The binder covered a largely hydrophobic patch on a myelin P2 protein-like target from Comatulida, formed by a helix, the loop residues flanking it, and a neighbouring loop leading into a strand.

Target sequence: MPSADKFVGVYGLHKSENFDEYMKALGVGMILRNLGNTAKPTLTVTANGDSLKFFSQTTLKNTTIEFTIGKEAESSTMDGRKIKSTVVWDGEKLKEVQVSVDGKGKTTTIEREMNDEGDLVITCTVDNIVGVRVYRKK

Starting 80-residue minibinder: VHHFSEAEYETILDEAEFLLKAARRILRTKRDTLSPERYRKVEDLEREIEEIYNELKRTKSVTPRLVRRLRRAAEELIRV

Predicted structure:
Amino acid sequence: MPSADKFVGVYGLHKSENFDEYMKALGVGMILRNLGNTAKPTLTVTANGDSLKFFSQTTLKNTTIEFTIGKEAESSTMDGRKIKSTVVWDGEKLKEVQVSVDGKGKTTTIEREMNDEGDLVITCTVDNIVGVRVYRKK
Amino acid sequence: VHHFSEAEYETILDEAEFLLKAARRILRTKRDTLSPERYRKVEDLEREIEEIYNELKRTKSVTPRLVRRLRRAAEELIRV
């Protein structure tokens, strides 16, 4: 059984690939996309059993994502969709499929994993567009 | 010559409002943690963003120049 404890840490954004196209596909405006492309958030991950908290800090906004693995929850995405999702283990990865509550928003997939260098890799997918964010421990 | 759609205008207006609120939150909450120089920079940025936001609201339109001003102000704000 994989352990959520492996994700715990304080990270800085190390690398971002194709995130502009991901945000654009979700209808994020040009100003906020530019900020998302250039921001270097600090990401603090804590765990309590199967519950995880991802606390992202930037100059402009702090955000918190919390979930319990295996438990369906409703939340809002950064682009404003109201979604239902369940975060589950897929091997060593946490996989989340975010489905619009009203049926009108796009479906997105979020995968979270550790690479061999101890980085937190978050992969976001919409409309076959794949954005990748790599967070490295501070 | 580029014309911004009504949907693009509404999005840019929302982004300006978001940035204005962010600048004001920094001014309200970070006075004691920012250097005087950085705090003054945020004051100048809040004023610039407010001017842009008010112009968007008044004219109900957006120009490429106004977008460039907003983008620059946003980039400077996030680096404070």
């Amino acid at each position: 059984m994989p352990s959520a404890d492996k994700f715990v840490g304080v990270y800085g954004l190390h690398k971002s690939e194709n995130f502009d196209e991901y945000m654009k596909a979700l209808g994020v405006g040009m100003i906020l996309r530019n900020l998302g492309n250039t921001a270097k958030p600090t990401l603090t991950v804590t765990a309590n059993g199967d519950s995880l908290k991802f606390f992202s800090q930037t100059t402009l906004k702090n955000t918190t994502i919390e979930f319990t693995i295996g438990k369906e929850a409703e939340s809002s995405t950064m682009d404003g969709r109201k979604i239902k999702s369940t975060v589950v283990w897929d091997g060593e990865k946490l996989k989340e499929v975010q489905v619009s509550v009203d049926g009108k928003g796009k479906t997105t997939t979020i995968e979270r994993e550790m690479n061999d260098e101890g980085d937190l890799v978050i992969t976001c997918t919409v409309d076959n567009i794949v954005g990748v964010r790599v967070y490295r421990k501070k | 010559v580029h014309h911004f759609s009504e949907a693009e205008y509404e999005t840019i207006l929302d982004e300006a409002e978001f940035l204005l609120k962010a600048a004001r939150r920094i001014l309200r909450t970070k006075r004691d943690t920012l250097s005087p120089e950085r705090y003054r920079k945020v004051e100048d940025l809040e004023r610039e963003i407010e001017e842009i936001y008010n112009e968007l609201k008044r004219t109900k339109s957006v120009t490429p120049r106004l977008v460039r001003r907003l983008r620059r102000a946003a980039e400077e704000l996030i680096r404070v």

From the binder's helix 1, Glu15 hydrogen-bonded to the backbone of target Ile31 and Leu32, while Phe18, Ala22 and Arg25 gathered around target Leu60. Helix 3 ran along the target helix from Met30 onward and reached target Thr59 and Leu60. All structures were predicted, and the binding verdicts were computed from their interfaces rather than measured.

## Variant 1

All told, the p.Phe18Pro/p.Glu75Met variant was predicted to bind far more weakly than the starting design. Binder Phe18 had rested against target Leu32, Leu60 and Lys61, and binder Glu75 had hydrogen-bonded to target Asn34. The variant could not be placed reliably. Proline probably disrupted helix 1 as well as removing the aromatic ring, though neither edit was tested alone.

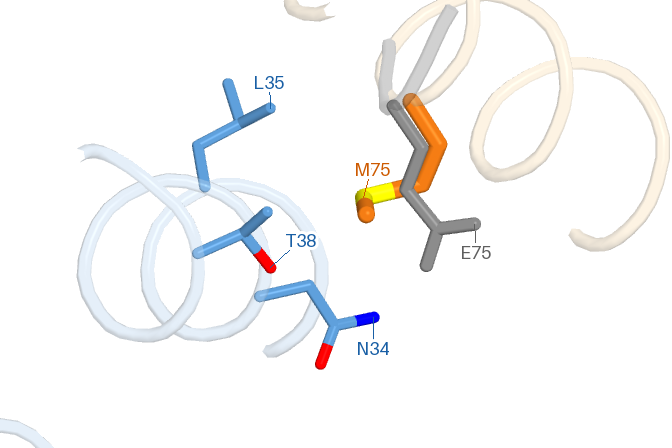
Binder p.Glu75Met beside target Asn34, Leu35 and Thr38, with the old side chain gray, the new one orange and target residues blue. In every panel, a dashed line is a polar contact in that particular model; the text follows the consensus of the predictions, so the two can differ.

## Variant 2

In the model, p.Ala74Leu/p.Ile78Met rendered the binder less potent than the starting design. Binder Leu74 reached beyond alanine's partner, target Leu35, to Ile31, Asn34 and Leu60. Binder Met78 added target Thr38 but lost the backbone hydrogen bond to Thr59. The extra bulk may have shifted helix 3.

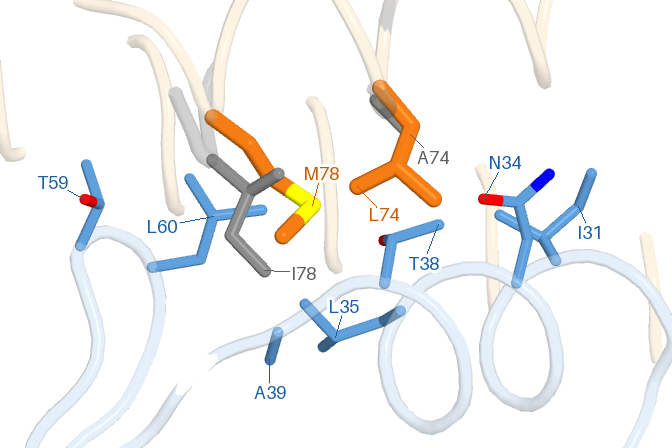
Binder p.Ala74Leu/p.Ile78Met among target Asn34, Leu35, Thr38 and Leu60.

## Variant 3

Versus the starting design, p.Glu15Met/p.Glu75Arg was expected to bind far worse. No dependable complex emerged. Methionine cannot reproduce the carboxylate's hydrogen bonds to the backbone of target Ile31 and Leu32, a plausible cause, although the arginine may also have disturbed the bond to target Asn34.

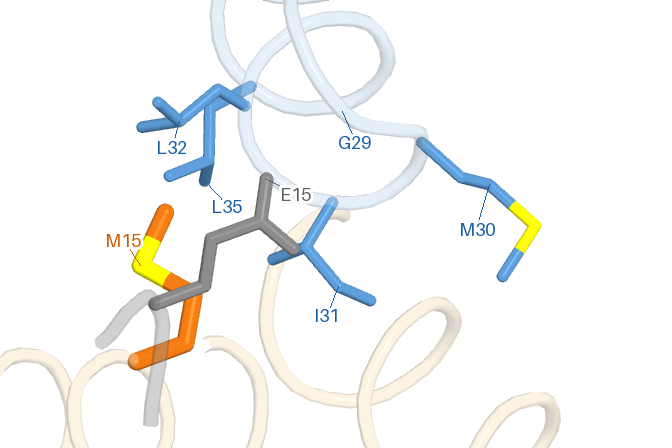
Binder p.Glu15Met near target Gly29, Met30, Ile31 and Leu32.

## Variant 4

Against the target, the p.Lys41Arg/p.Ile78Gln variant was predicted to perform far better than the starting design. Binder Gln78 kept isoleucine's contacts with target Leu35, Ala39, Thr59 and Leu60 and added a hydrogen bond to Thr38. Binder position 41, on helix 2, had no lasting contact either way, so pairing an amide with the threonine hydroxyl seemed the likelier cause. Both edits were carried forward.

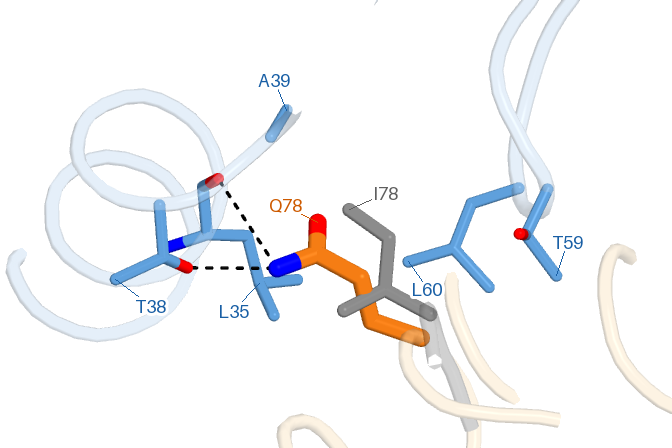
Binder p.Ile78Gln among target Leu35, Thr38, Ala39 and Leu60.

## Variant 5

The binder was altered by p.Glu15Asp/p.Val80Phe, and its modelled grip became much looser than that of the best design so far. Binder Asp15, a carbon shorter than glutamate, still touched target Ile31 and Leu32 but lost the hydrogen bonds to their backbone and the contact with Gly29. At the binder's tip, Phe80 only grazed target Thr59, where valine had lacked a regular partner.

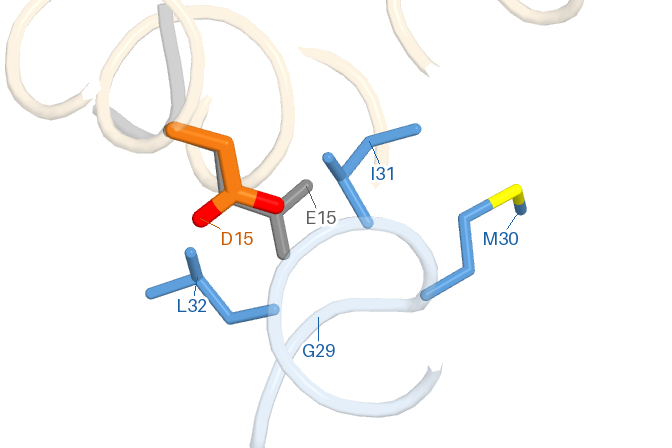
Binder p.Glu15Asp facing target Gly29 through Leu32.

## Variant 6

Next evaluated was p.Asp44Glu/p.Arg71Leu, which gave a tighter predicted binder than the best design so far. Binder Arg71 had skimmed target Met30, Ile31 and Asn34, whereas leucine settled against the latter two, probably suiting the hydrophobic Ile31 better. Binder position 44 stayed out of the interface. Binder Val67 and Glu75 gained packing on target Met30 and Asn34 respectively, while binder Ala22 eased off target Leu60. Both edits were kept.

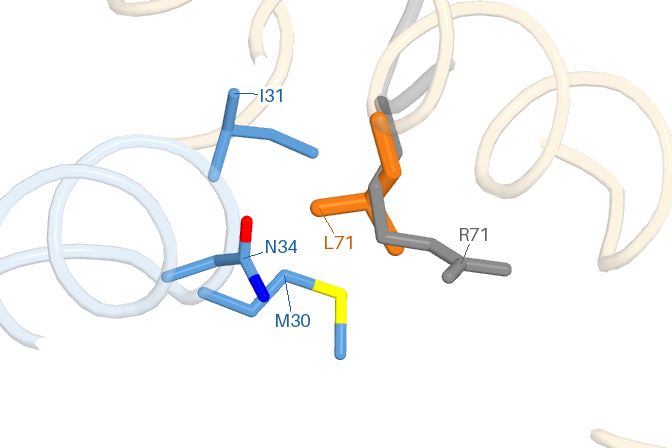
Binder p.Arg71Leu beside target Met30, Ile31 and Asn34.

## Variant 7

All told, the p.Glu15Asp/p.Ala74Gly variant was computed to bind about as well as the best design so far, and it was not adopted. This time binder Asp15 kept the backbone bonds to target Ile31 and Leu32, though it lost Gly29. Binder Gly74 scarcely met target Leu35, and binder Glu75 released target Asn34. New packing by binder Leu19 on target Leu35 and Leu60, and by binder Ala22 on the latter, may have compensated.

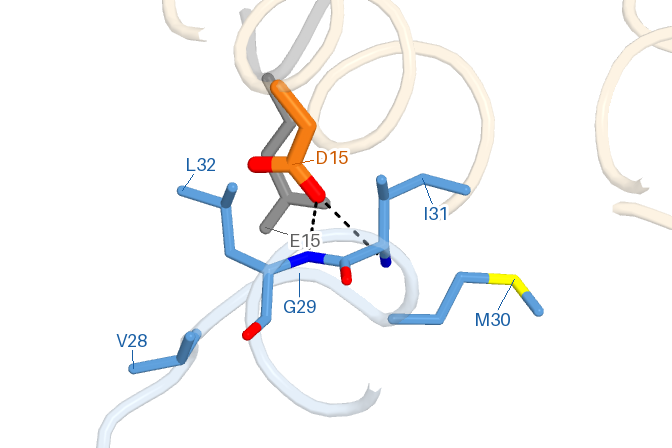
Binder p.Glu15Asp alongside target Val28 through Leu32.

## Variant 8

By prediction, p.Glu75Leu/p.Leu77His rendered the binder far less potent than the best design so far. Binder Leu75 traded the hydrogen bond to target Asn34 for faint contact with Asn34, Leu35 and Thr38. Binder His77 still lay against target Leu60, but its polar ring was presumably a poorer partner than leucine.

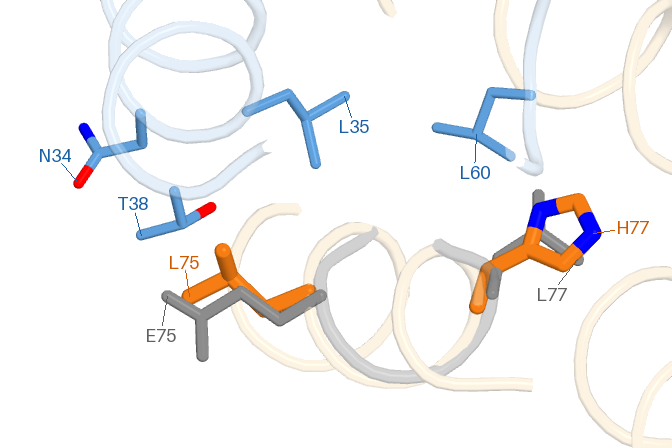
Binder p.Glu75Leu/p.Leu77His with target Asn34, Leu35, Thr38 and Leu60.

## Variant 9

Versus the best design so far, p.Ala22Trp/p.Ala74Leu bound far worse in the model. Binder Trp22 leaned on target Leu60, which alanine had only brushed, and binder Leu74 added target Ile31 and Asn34. However, binder Glu75 and Gln78 lost target Asn34 and Ala39 respectively, suggesting that the larger side chains pushed helix 3 out of place.

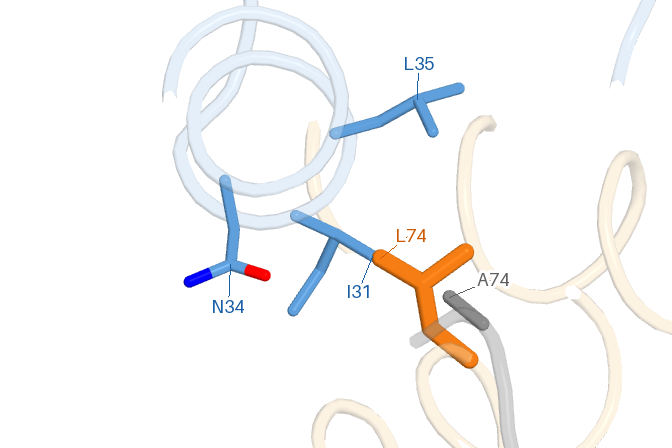
Binder p.Ala74Leu beside target Ile31, Asn34 and Leu35.

## Variant 10

Against the target, the p.Ile12Arg/p.Glu75Leu variant was expected to outperform the best design so far, and both edits were kept. Binder Arg12 brushed target Gly29 and Ile31 as well as isoleucine's Met30, while binder Leu75 again gave up the bond to target Asn34. Binder Phe18 and Ala22 closed onto target Leu60, but binder Glu15 lost its bond to target Gly29, and binder Val67 left target Met30. These mixed changes did not clearly explain the gain. The result did point to His77 as the likelier problem in variant 8.

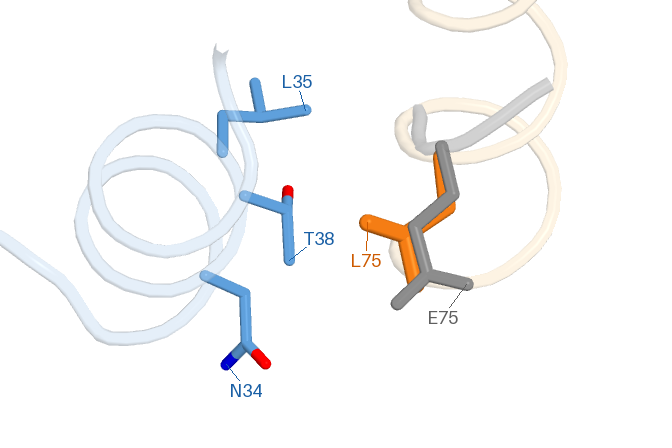
Binder p.Glu75Leu near target Asn34, Leu35 and Thr38.

## Variant 11

The binder was altered by p.Glu15Tyr/p.Arg25Glu, which greatly loosened its predicted grip relative to the best design so far. Binder Glu15 had bonded to the backbone of target Met30, Ile31 and Leu32, and binder Arg25 to that of target Leu60. No trustworthy arrangement was found, probably because neither replacement could supply those bonds.

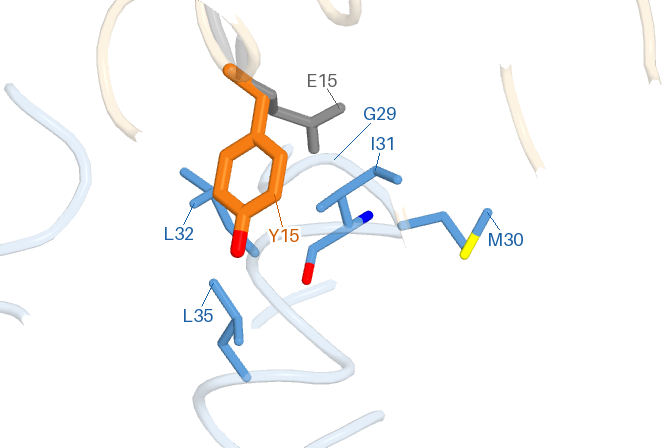
Binder p.Glu15Tyr, laid onto the earlier design's pose, near target Gly29 through Leu32.

## Variant 12

Evaluation of p.Thr11Ile/p.Glu15Gly gave a far looser predicted binder than the best design so far. Its position on the target was uncertain. Binder Thr11 had hardly touched target Gly29, so suspicion fell on the removal of binder Glu15, whose carboxylate suited the exposed backbone NH groups at the start of the target helix.

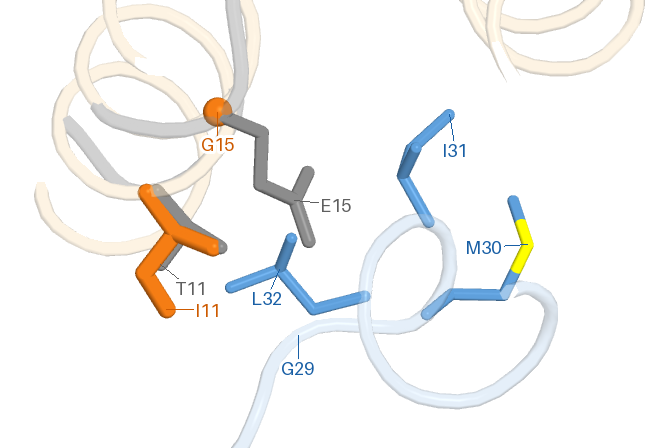
Binder p.Thr11Ile/p.Glu15Gly, laid onto the earlier design's pose, beside target Gly29 through Leu32.

## Variant 13

All told, the p.Ile26Asn/p.Gln78Val variant was modelled as binding far more weakly than the best design so far. Binder Asn26 turned a glancing contact into a hydrogen bond with the backbone of target Thr59. Binder Val78 touched target Thr38 but could not hydrogen-bond to it, and binder Glu15 slipped off target Gly29. Added packing by binder Leu71 and Leu75 apparently did not compensate.

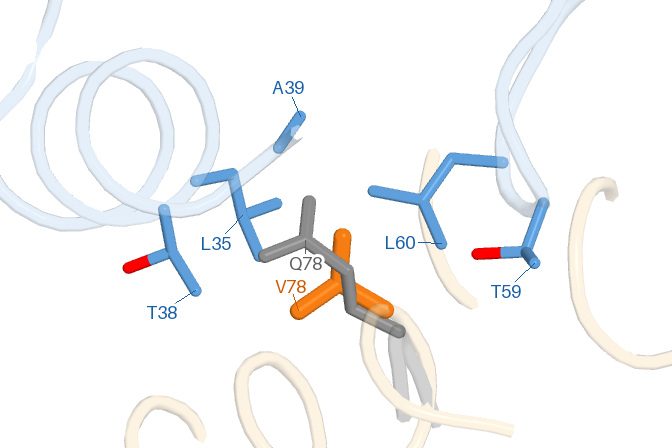
Binder p.Gln78Val among target Leu35, Thr38, Ala39 and Leu60.

## Variant 14

Computationally, p.Ala7Arg/p.Gln78Ile left the binder less potent than the best design so far. Binder position 7 had no persistent contact before or after. Binder Ile78 kept all of glutamine's contacts except the hydrogen bond to target Thr38. That bond probably mattered, since the decline came despite new packing by binder Leu71 and Leu75 on target Met30 and Asn34.

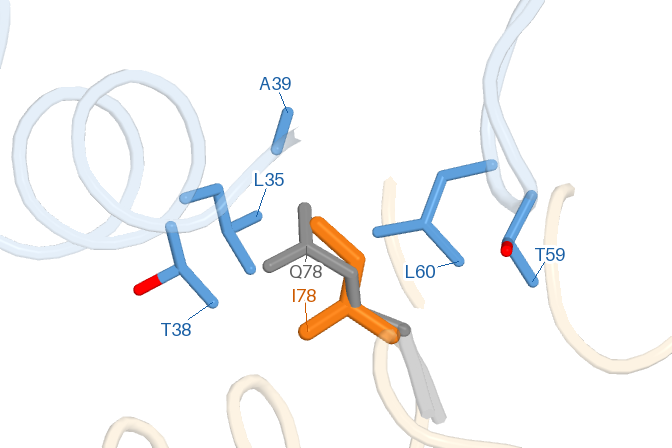
Binder p.Gln78Ile facing target Leu35, Thr38, Thr59 and Leu60.

## Variant 15

Versus the best design so far, p.Ala22Trp/p.Gln78Asn was predicted to bind far worse. Binder Asn78 retained an amide but, perhaps being too short, reached only target Leu35. Binder Trp22 also met that leucine and may have crowded its neighbours: binder Phe18 and Leu77 both lost target Leu60, and the phenylalanine lost target Lys61 too.

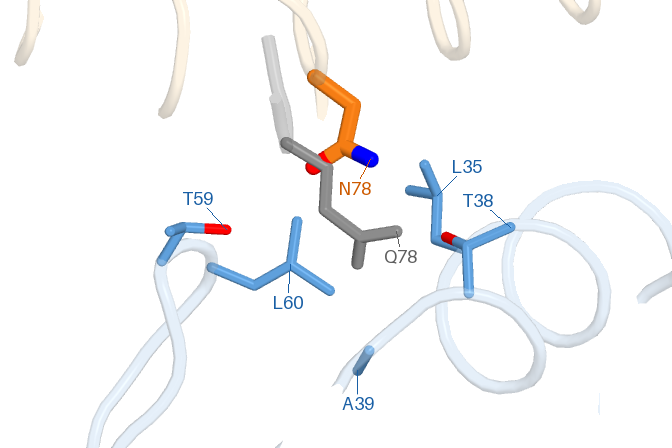
Binder p.Gln78Asn with target Leu35, Thr38, Ala39 and Leu60.

## Variant 16

Against the target, the p.Leu75Lys/p.Gln78Ile variant performed far worse in the model than the best design so far. Binder Ile78 again lacked the bond to target Thr38, and binder Lys75 kept only target Asn34 among leucine's light contacts. The steeper fall than in variant 14 suggested that lysine carried a cost of its own.

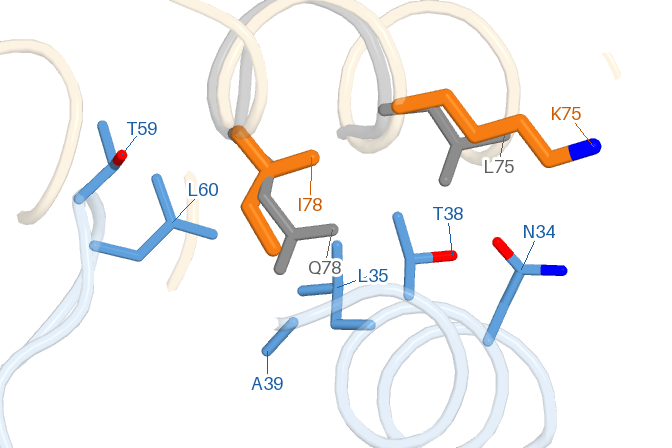
Binder p.Leu75Lys/p.Gln78Ile beside target Asn34, Leu35, Thr38 and Leu60.

## The resulting design

The best design overall was variant 10, carrying p.Ile12Arg/p.Lys41Arg/p.Asp44Glu/p.Arg71Leu/p.Glu75Leu/p.Ile78Gln. It was predicted to bind far better than the start, with a confidently modelled interface.

Final sequence: VHHFSEAEYETRLDEAEFLLKAARRILRTKRDTLSPERYRRVEELEREIEEIYNELKRTKSVTPRLVRRLLRAALELQRV

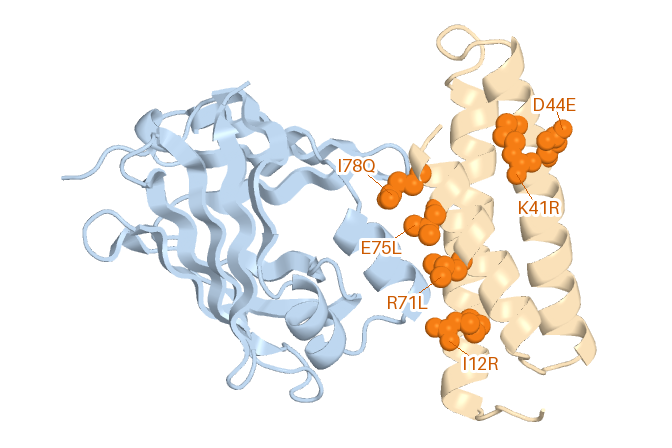
The final complex, with the target pale blue, the binder pale orange and side chains that differ from the start as orange spheres.

The predictions favored a hydrophobic face held between polar anchors. One anchor was binder Glu15, bonded to the backbone at the start of the target helix, where aspartate was tolerated in only one of two settings. The other was binder Gln78, long enough to pack among target Leu35, Ala39 and Leu60 while hydrogen-bonding to Thr38. Between them, the binder's aromatic Phe18, aliphatic Leu70, Leu71 and Leu77, and small Ala22 and Ala74 covered target Ile31, Leu32, Leu35 and Leu60, and binder Arg25 bonded to the backbone of that last leucine.

Because edits came in pairs, individual preferences remained inferences. On the binder, the predictions argued against losing the carboxylate at 15, replacing glutamine at 78, adding bulk at 22 or 74, and introducing proline at 18, histidine at 77 or a positive charge at 75.